Mutating a nanobody against an ester cyclase

The target was the ester cyclase from Streptacidiphilus pinicola: MGRGRPLTVEPLRTAVRDGLWRANPDLHMDVEWIAAHGDRVSAWCYGSGTHSATWVLPPSVGGFAGQALAPTGRRWRSACAVTYRIADGRIVDVWGIWDWLDLLSQVGVVTIGPSA

The starting nanobody, numbered sequentially rather than by an antibody scheme, was: EVQLVESGGGLVQPGGSLRLSCTASGMFVSLSDMGWYRQAPGNQRELAATIIVRVTIRYADSVKGRFTISRDKNTVYLQMNSLKPEDTAVYYCHLRIYFEPDFSLEYWGQGTQVTVSS

The two are predicted to dock like this:
Amino acid sequence: MGRGRPLTVEPLRTAVRDGLWRANPDLHMDVEWIAAHGDRVSAWCYGSGTHSATWVLPPSVGGFAGQALAPTGRRWRSACAVTYRIADGRIVDVWGIWDWLDLLSQVGVVTIGPSA
Amino acid sequence: EVQLVESGGGLVQPGGSLRLSCTASGMFVSLSDMGWYRQAPGNQRELAATIIVRVTIRYADSVKGRFTISRDKNTVYLQMNSLKPEDTAVYYCHLRIYFEPDFSLEYWGQGTQVTVSS
């Protein structure tokens, strides 16, 4: 799942397999609801896991991209939304957004400073 | 890890019915395509029916009108009616999770034998 337009396949495959799954081997996704309109299907989800191994953050995190996070041992649960477009009986586009601020705050690597 | 547990195969006479079920557990299984492929002796594995992201249903032409696929949460069912000897095959539960159109992970069940003969 990428942010906006997907990156090249190789960096994204690395981020999912070698990043998210490696760092959170107990990763679980709950679909709260899923809805279709025309050729699109959208789901509101929550992901959860325990940050138990080094996590190399993907480009979709923005300013933290490529940062390696030592395992914190902390459990997290954060929201995500995924949209699929279907044409000719196959998925032809996928868009996703994760609540990275909430996730990273829960594992203790992000704090919000004073209001400017 | 993703695991798929299939059941419901067996031996039936032509014109009979069987209902297959497959339950998925593991990461991302709730946001998956689930379906059934089949492989007859000497043939390649082929699609029978699938539900794409819980919504869009596809059938192989050879089973349309006779097979009905449905899904409840992480369990997919295949109701097979008016079975013919040509439907004899090992039926495999299939699960696919898309992260991008050209990046997906797929998983297969162990297979369940369906035999249609008198």

None of these binders was made or assayed; all structures and binding effects are predictions.

The first mutant carried M27Y in CDR1, where the methionine lay against target W21, P25 and L27. Predicted affinity was essentially unchanged, and the starting design remained the incumbent. The tyrosine kept target W21 and L27 but lost P25, suggesting that the larger ring added little on this patch.

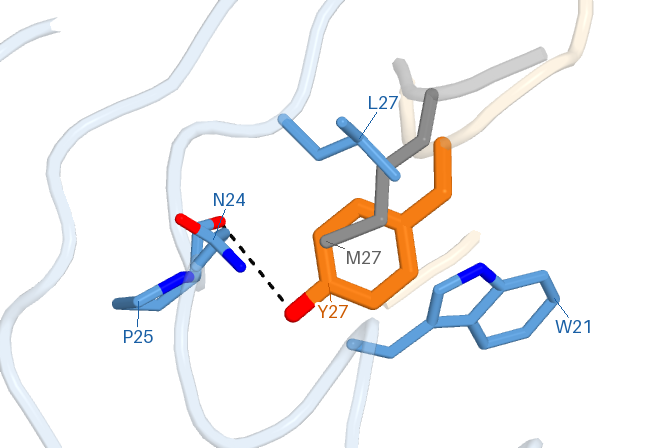
Binder M27Y, with the old side chain gray, the new one orange, and target W21, N24, P25 and L27 blue. Only one of the repeated predictions is pictured each time, with dashes for its possible hydrogen bonds; only those that persist from model to model count as bonds in the text.

The next mutant combined M27V and S30D in CDR1 with V55Y in CDR2. M27 had touched target W21, P25 and L27, S30 had hydrogen-bonded to the backbone of target M29, and V55 had rested on target A36 and V41. The combination was computed to be favorable and became the incumbent. V27 retained target W21 and L27, and Y55 retained target A36 and V41. Binder D30 lay against target V31 and hydrogen-bonded to its backbone, despite the like charge of target D30 nearby. The new backbone bond or fuller coverage by the tyrosine may have contributed, but no mutation was tried separately.

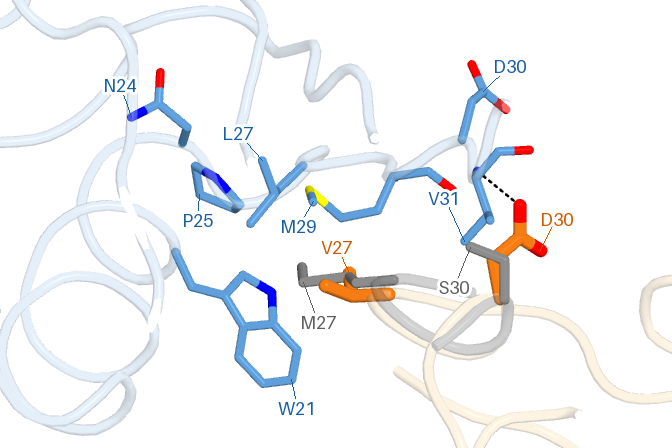
Binder M27V and S30D near target W21, L27, M29, D30 and V31.

F103D replaced a CDR3 phenylalanine that leaned on target R13 and R17. Predicted affinity increased, and the mutation was carried forward. The aspartate stayed against R13 and formed salt bridges with both arginines, so a negative charge probably suited this positive helix face better than a neutral ring. Elsewhere, binder L31 reached target V82, and binder E100 gained a salt bridge to target R5 while leaving P11.

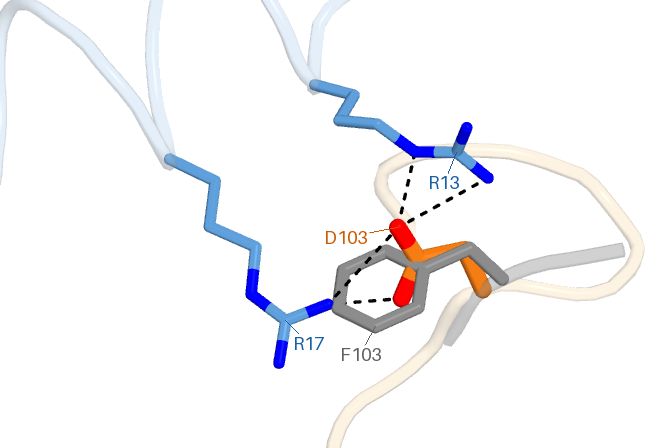
Binder F103D beside target R13 and R17.

V27I, Y98L and Y107A were introduced together. V27 had contacted target W21 and L27, while in CDR3, Y98 had sat against target Y84 and I91 and Y107 had only grazed target W21. This set was expected to reduce affinity greatly and was dropped. I27 kept the same partners, L98 lost target I91, and A107 made no consistent contact. Binder L31, F99 and E100 also lost their links to target V82, R17 and R5, respectively. Removing the aromatic rings may have unsettled CDR3, though the cost could not be assigned to one mutation.

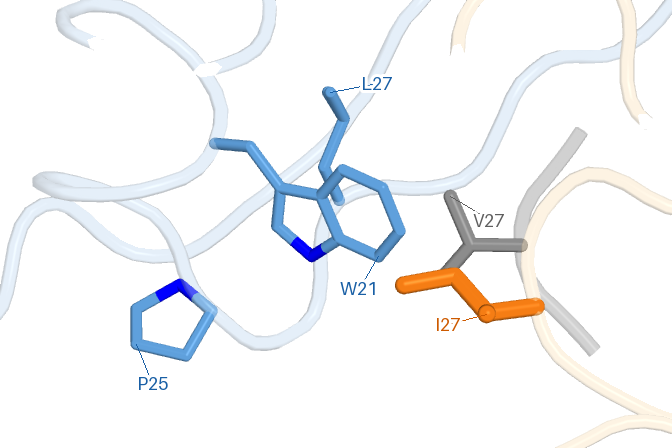
Binder V27I with target W21, P25 and L27.

In CDR1, L31I altered a leucine nestled among target V31, V82 and Y84. The mutation was computed to be about neutral, so the incumbent stood. Isoleucine kept target Y84 and traded the other partners for I34 and A43, while binder F99 lost target V16. This hydrophobic stretch of the target's strands apparently accommodated either branching pattern.

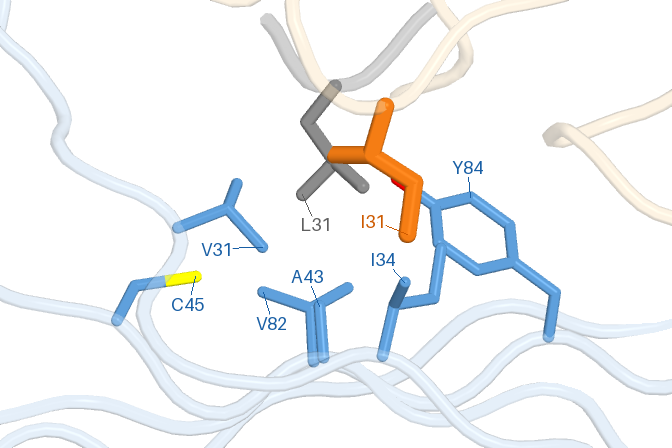
Binder L31I among target V31, I34, A43, V82 and Y84.

Another mutant joined D30G and L31F in CDR1 to V53F in CDR2. Binder D30 had lain on target V31, close to target D30; L31 had touched target V31, V82 and Y84; and V53 had touched target V41, Y84 and I91. Predicted affinity decreased sharply, and none was kept. G30 merely brushed target M29, F31 met target M29 and V82, and F53 met target I34, A43 and Y84. Binder R54 gained target V31, but binder V27 lost target L27, E100 lost its salt bridge, and D103 no longer rested against target R13. The added rings may have shifted the binder, although glycine could also have loosened CDR1.

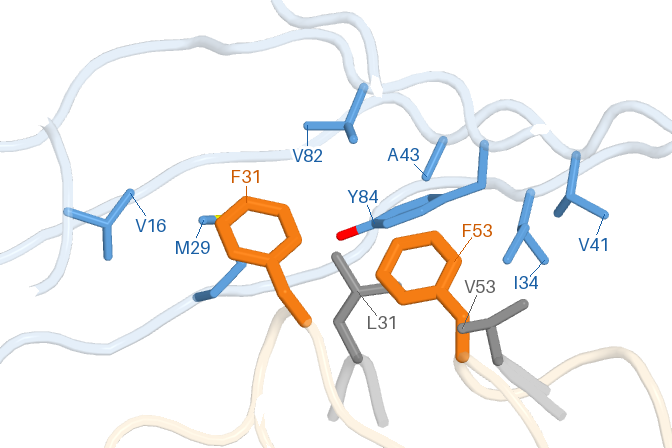
Binder V53F and L31F with target M29, I34, V41, A43, V82 and Y84.

V53G removed the CDR2 side chain that contacted target V41, Y84 and I91. It was expected to hurt severely, and valine was retained. The mutant could not be placed reliably on the target, leaving no new contacts to interpret. Glycine probably left a gap over these hydrophobic residues and made the loop more flexible.

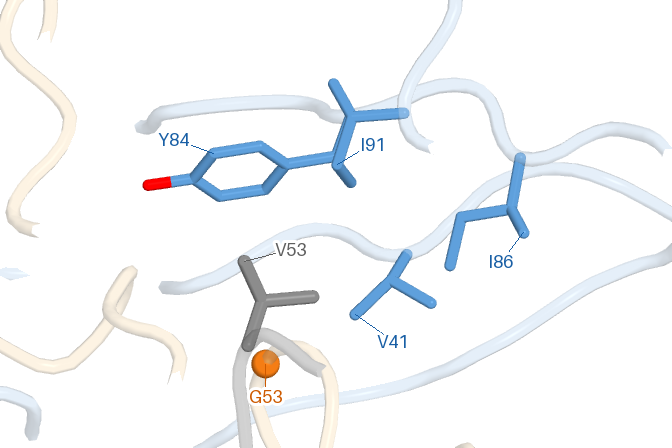
Binder V53G overlaid on the incumbent's pose, with target V41, Y84, I86 and I91.

R58K in CDR2 was combined with Y98G and E100R in CDR3. R58 had touched target G89 and hydrogen-bonded to its backbone, near target R90. Y98 had contacted target Y84 and I91, and E100 had paired with target R5 while lying against R13 and near D93. The mutant was computed to be highly unfavorable and was set aside. No dependable binding geometry emerged. Losing the ring, shortening the arginine to lysine and putting a positive charge near target R5 and R13 were all plausible causes.

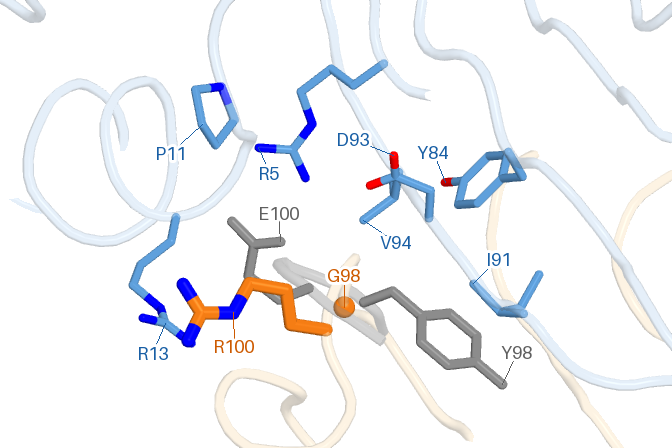
Binder E100R and Y98G overlaid on the incumbent's pose, with target R5, R13, Y84, I91 and D93.

F28S changed the CDR1 phenylalanine seated among target V16, W21, L27 and M29. A large decrease in predicted affinity followed, so F28 stayed. The mutant's position on the target was uncertain. A small polar serine presumably could not replace the ring's coverage of this nonpolar cluster.

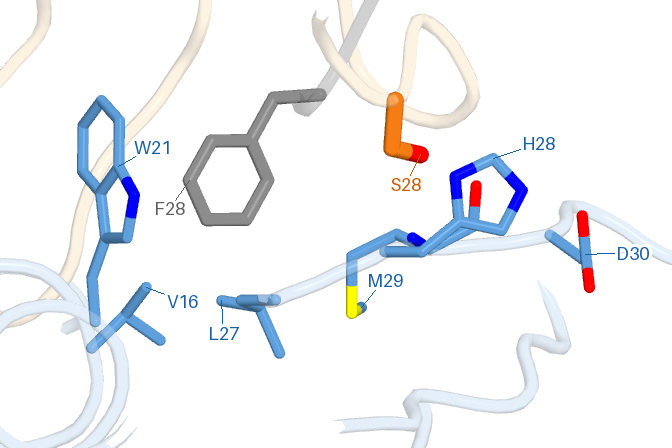
Binder F28S overlaid on the incumbent's pose, with target V16, W21, L27 and M29.

With L31R, arginine replaced the leucine that touched target V31, V82 and Y84. This was expected to reduce affinity greatly, and the incumbent was kept. The prediction gave no trustworthy arrangement of the complex. Since isoleucine had been tolerated, the likely difficulty was fitting a longer, charged side chain into a hydrophobic site.

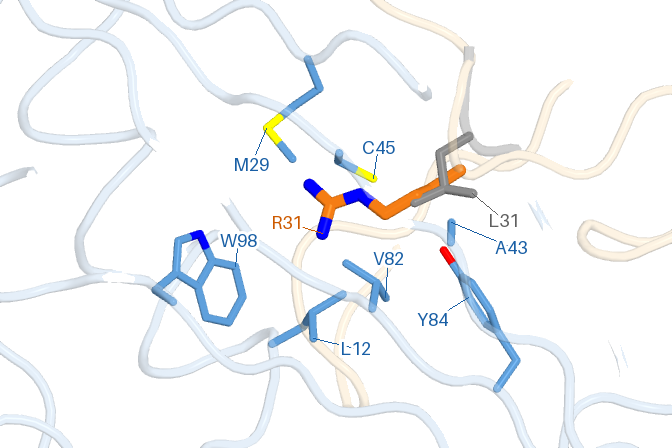
Binder L31R overlaid on the incumbent's pose, with target M29, A43, C45, V82 and Y84.

Y55F took the hydroxyl off the CDR2 tyrosine resting on target A36 and V41. The mutation was expected to enhance affinity, and this mutant became the incumbent. Phenylalanine held those contacts and added target I34 and A35. Without a polar tip to keep solvated, the ring could probably settle more fully against the nonpolar strand.

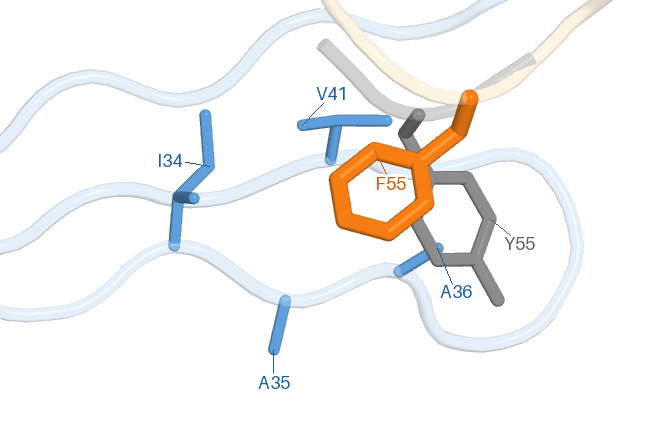
Binder Y55F beside target I34, A35, A36 and V41.

D103F restored the original CDR3 residue in place of the aspartate that formed salt bridges with target R13 and R17. The reversal was computed to be strongly unfavorable and was not adopted. Phenylalanine touched target R13 without any charge pairing, and binder L31 lost its packing against target Y84. Together with the earlier forward mutation, this supported charge complementarity as the value of D103.

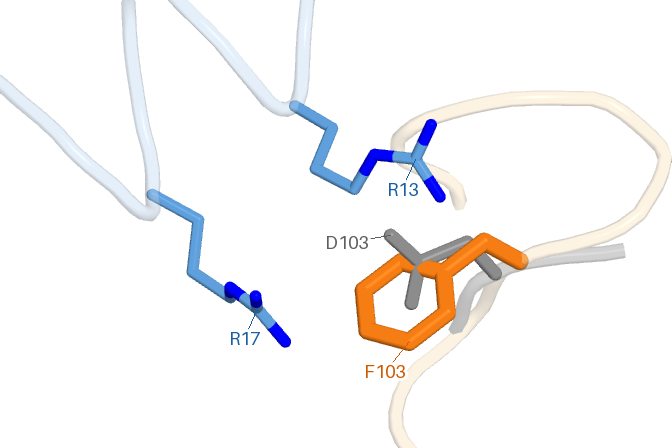
Binder D103F beside target R13 and R17.

In CDR2, T56V exchanged a threonine touching target I86 for a nonpolar residue of similar shape. Predicted affinity hardly moved, and threonine remained. Valine also touched target I86, while binder V53 gained that same partner and binder L105 lost target R17. The threonine hydroxyl seemed to matter little.

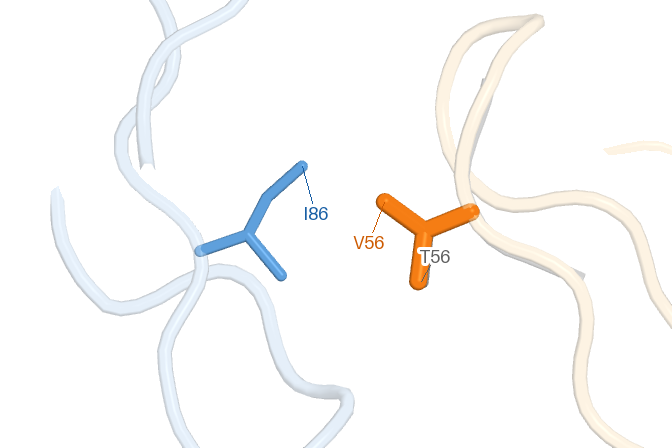
Binder T56V next to target I86.

L31Y replaced the CDR1 leucine, which in this incumbent contacted target V31, V82 and Y84 and made a backbone hydrogen bond to Y84. It was expected to hurt badly, so leucine was kept. The binder found no well-defined placement. As with arginine, a side chain larger and more polar than leucine probably did not fit the site.

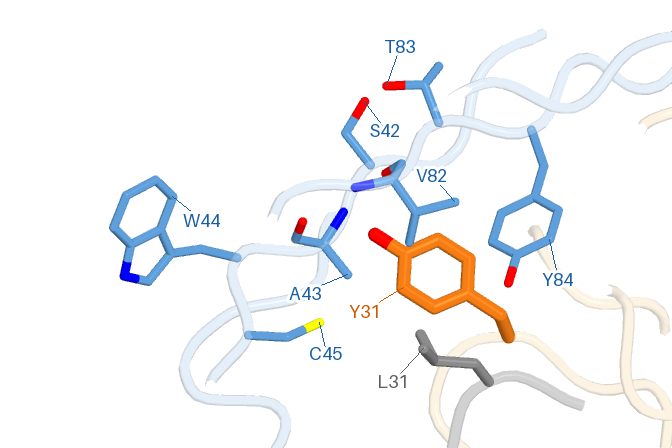
Binder L31Y overlaid on the incumbent's pose, with target A43, C45, V82 and Y84.

D30F, V53L and D103F changed all three CDRs at once. Binder D30 had touched target V31, V53 had sat against target V41, Y84 and I91, and D103 had paired with target R13 and R17. Predicted affinity decreased steeply, and the incumbent stood. The modelled complex was too uncertain for its contacts to be read. D103F had been costly alone and may have been enough, so little could be concluded about the other mutations.

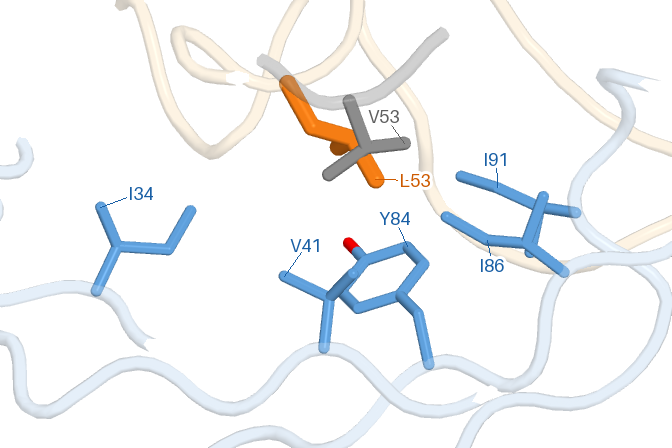
Binder V53L with target I34, V41, Y84, I86 and I91.

Y98W enlarged the CDR3 aromatic residue lying on target I91. It was expected neither to help nor to hurt appreciably, and tyrosine stayed. Tryptophan kept the contact with target I91, while binder V53 lost its own. Either ring appeared able to cover this spot, with no net return on the extra size.

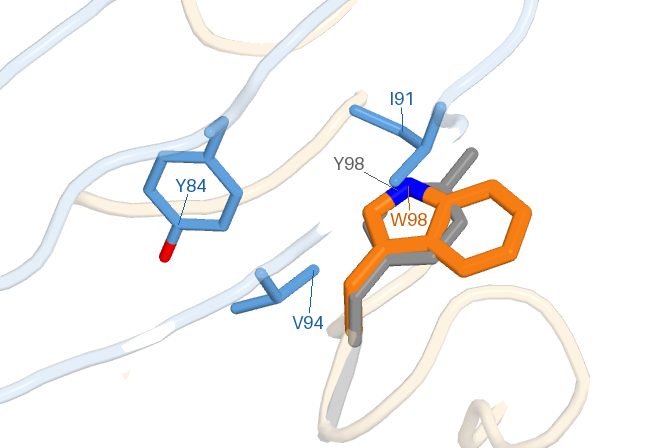
Binder Y98W near target Y84, I91 and V94.

E100D shortened the CDR3 glutamate, which by then hydrogen-bonded to the backbone of target L12 and lay against R13. The computed effect was roughly neutral, leaving the incumbent in place. Aspartate only skimmed target V94, and binder L105 lost target R17. The glutamate's contacts had varied between incumbents and probably contributed little.

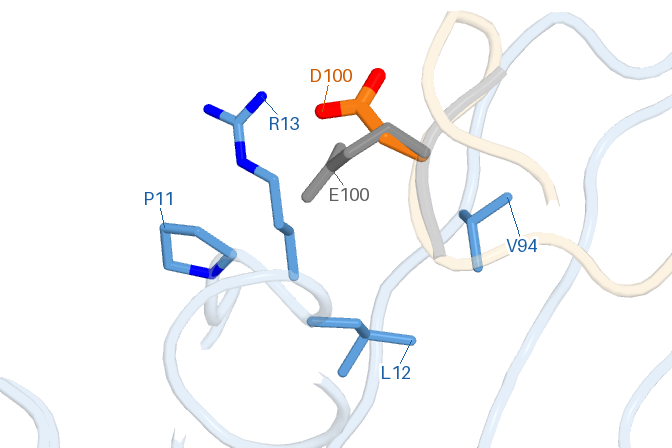
Binder E100D with target P11, L12, R13 and V94.

R54W put tryptophan in place of the CDR2 arginine that rested on target I34. This mutation was computed to be very unfavorable and was discarded. Tryptophan kept target I34 and added V31, so the contacts did not explain the loss.

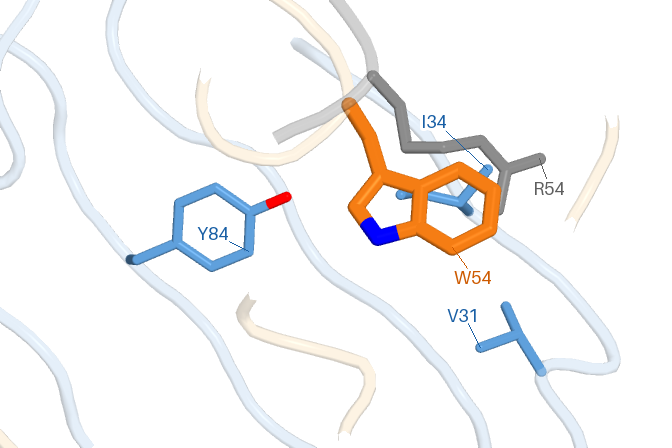
Binder R54W near target V31, I34 and Y84.

V27F changed the CDR1 valine that touched target W21, L27 and M29. Predicted affinity decreased, and valine was retained. F27 kept target W21 and L27 but lost M29. Its neighbor F28 lost target V16, W21 and L27 and met L12 instead, while binder E100 came near the like charge of target D93. Displacement of F28 was a likely cause. Tyrosine had matched methionine here in the starting design, so the cost of a ring may have depended on the residue replaced and the surrounding sequence.

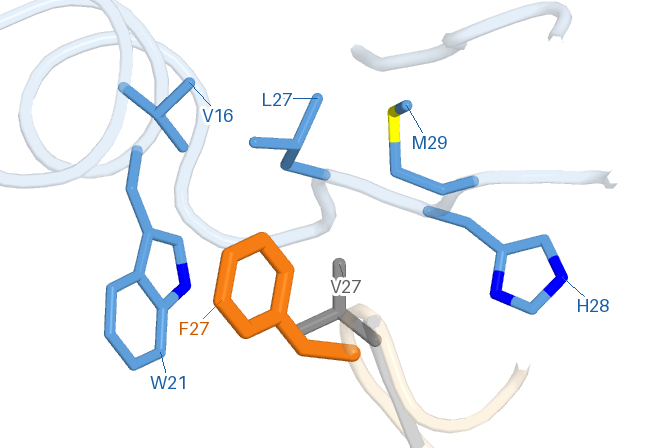
Binder V27F with target V16, W21, L27, H28 and M29.

The best design overall carried M27V, S30D, V55F and F103D, and its predicted affinity was far above that of the start. Its interface was modelled with confidence, and its sequence was: EVQLVESGGGLVQPGGSLRLSCTASGVFVDLSDMGWYRQAPGNQRELAATIIVRFTIRYADSVKGRFTISRDKNTVYLQMNSLKPEDTAVYYCHLRIYFEPDDSLEYWGQGTQVTVSS

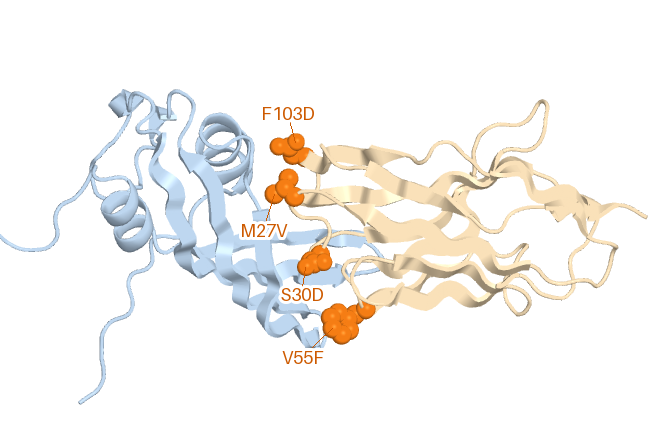
The whole final complex, with the target pale blue, the binder pale orange and the side chains that differ from the start as orange spheres.

Taken together, the predictions favored a binder that covered the target's hydrophobic patches with well-sized nonpolar side chains and offered a negative charge to its helical arginines. The clearest individual gains came from aspartate at binder position 103, facing target R13 and R17, and from phenylalanine rather than tyrosine at 55, over target I34, A35, A36 and V41. The interface also appeared to depend on phenylalanine at binder 28 against target V16, W21, L27 and M29, on leucine or isoleucine at 31 beside target Y84, and on valine at 53 against target V41, Y84 and I91.

There was more freedom at binder 56 (threonine or valine), 98 (tyrosine or tryptophan) and 100 (glutamate or aspartate). Binder V27 and D30 arrived in a favorable combination, and their separate shares of that gain remained unknown. The predictions argued against serine at binder 28, glycine at 53, arginine or tyrosine at 31, tryptophan at 54, phenylalanine in place of valine at 27, and giving up the negative charge at 103.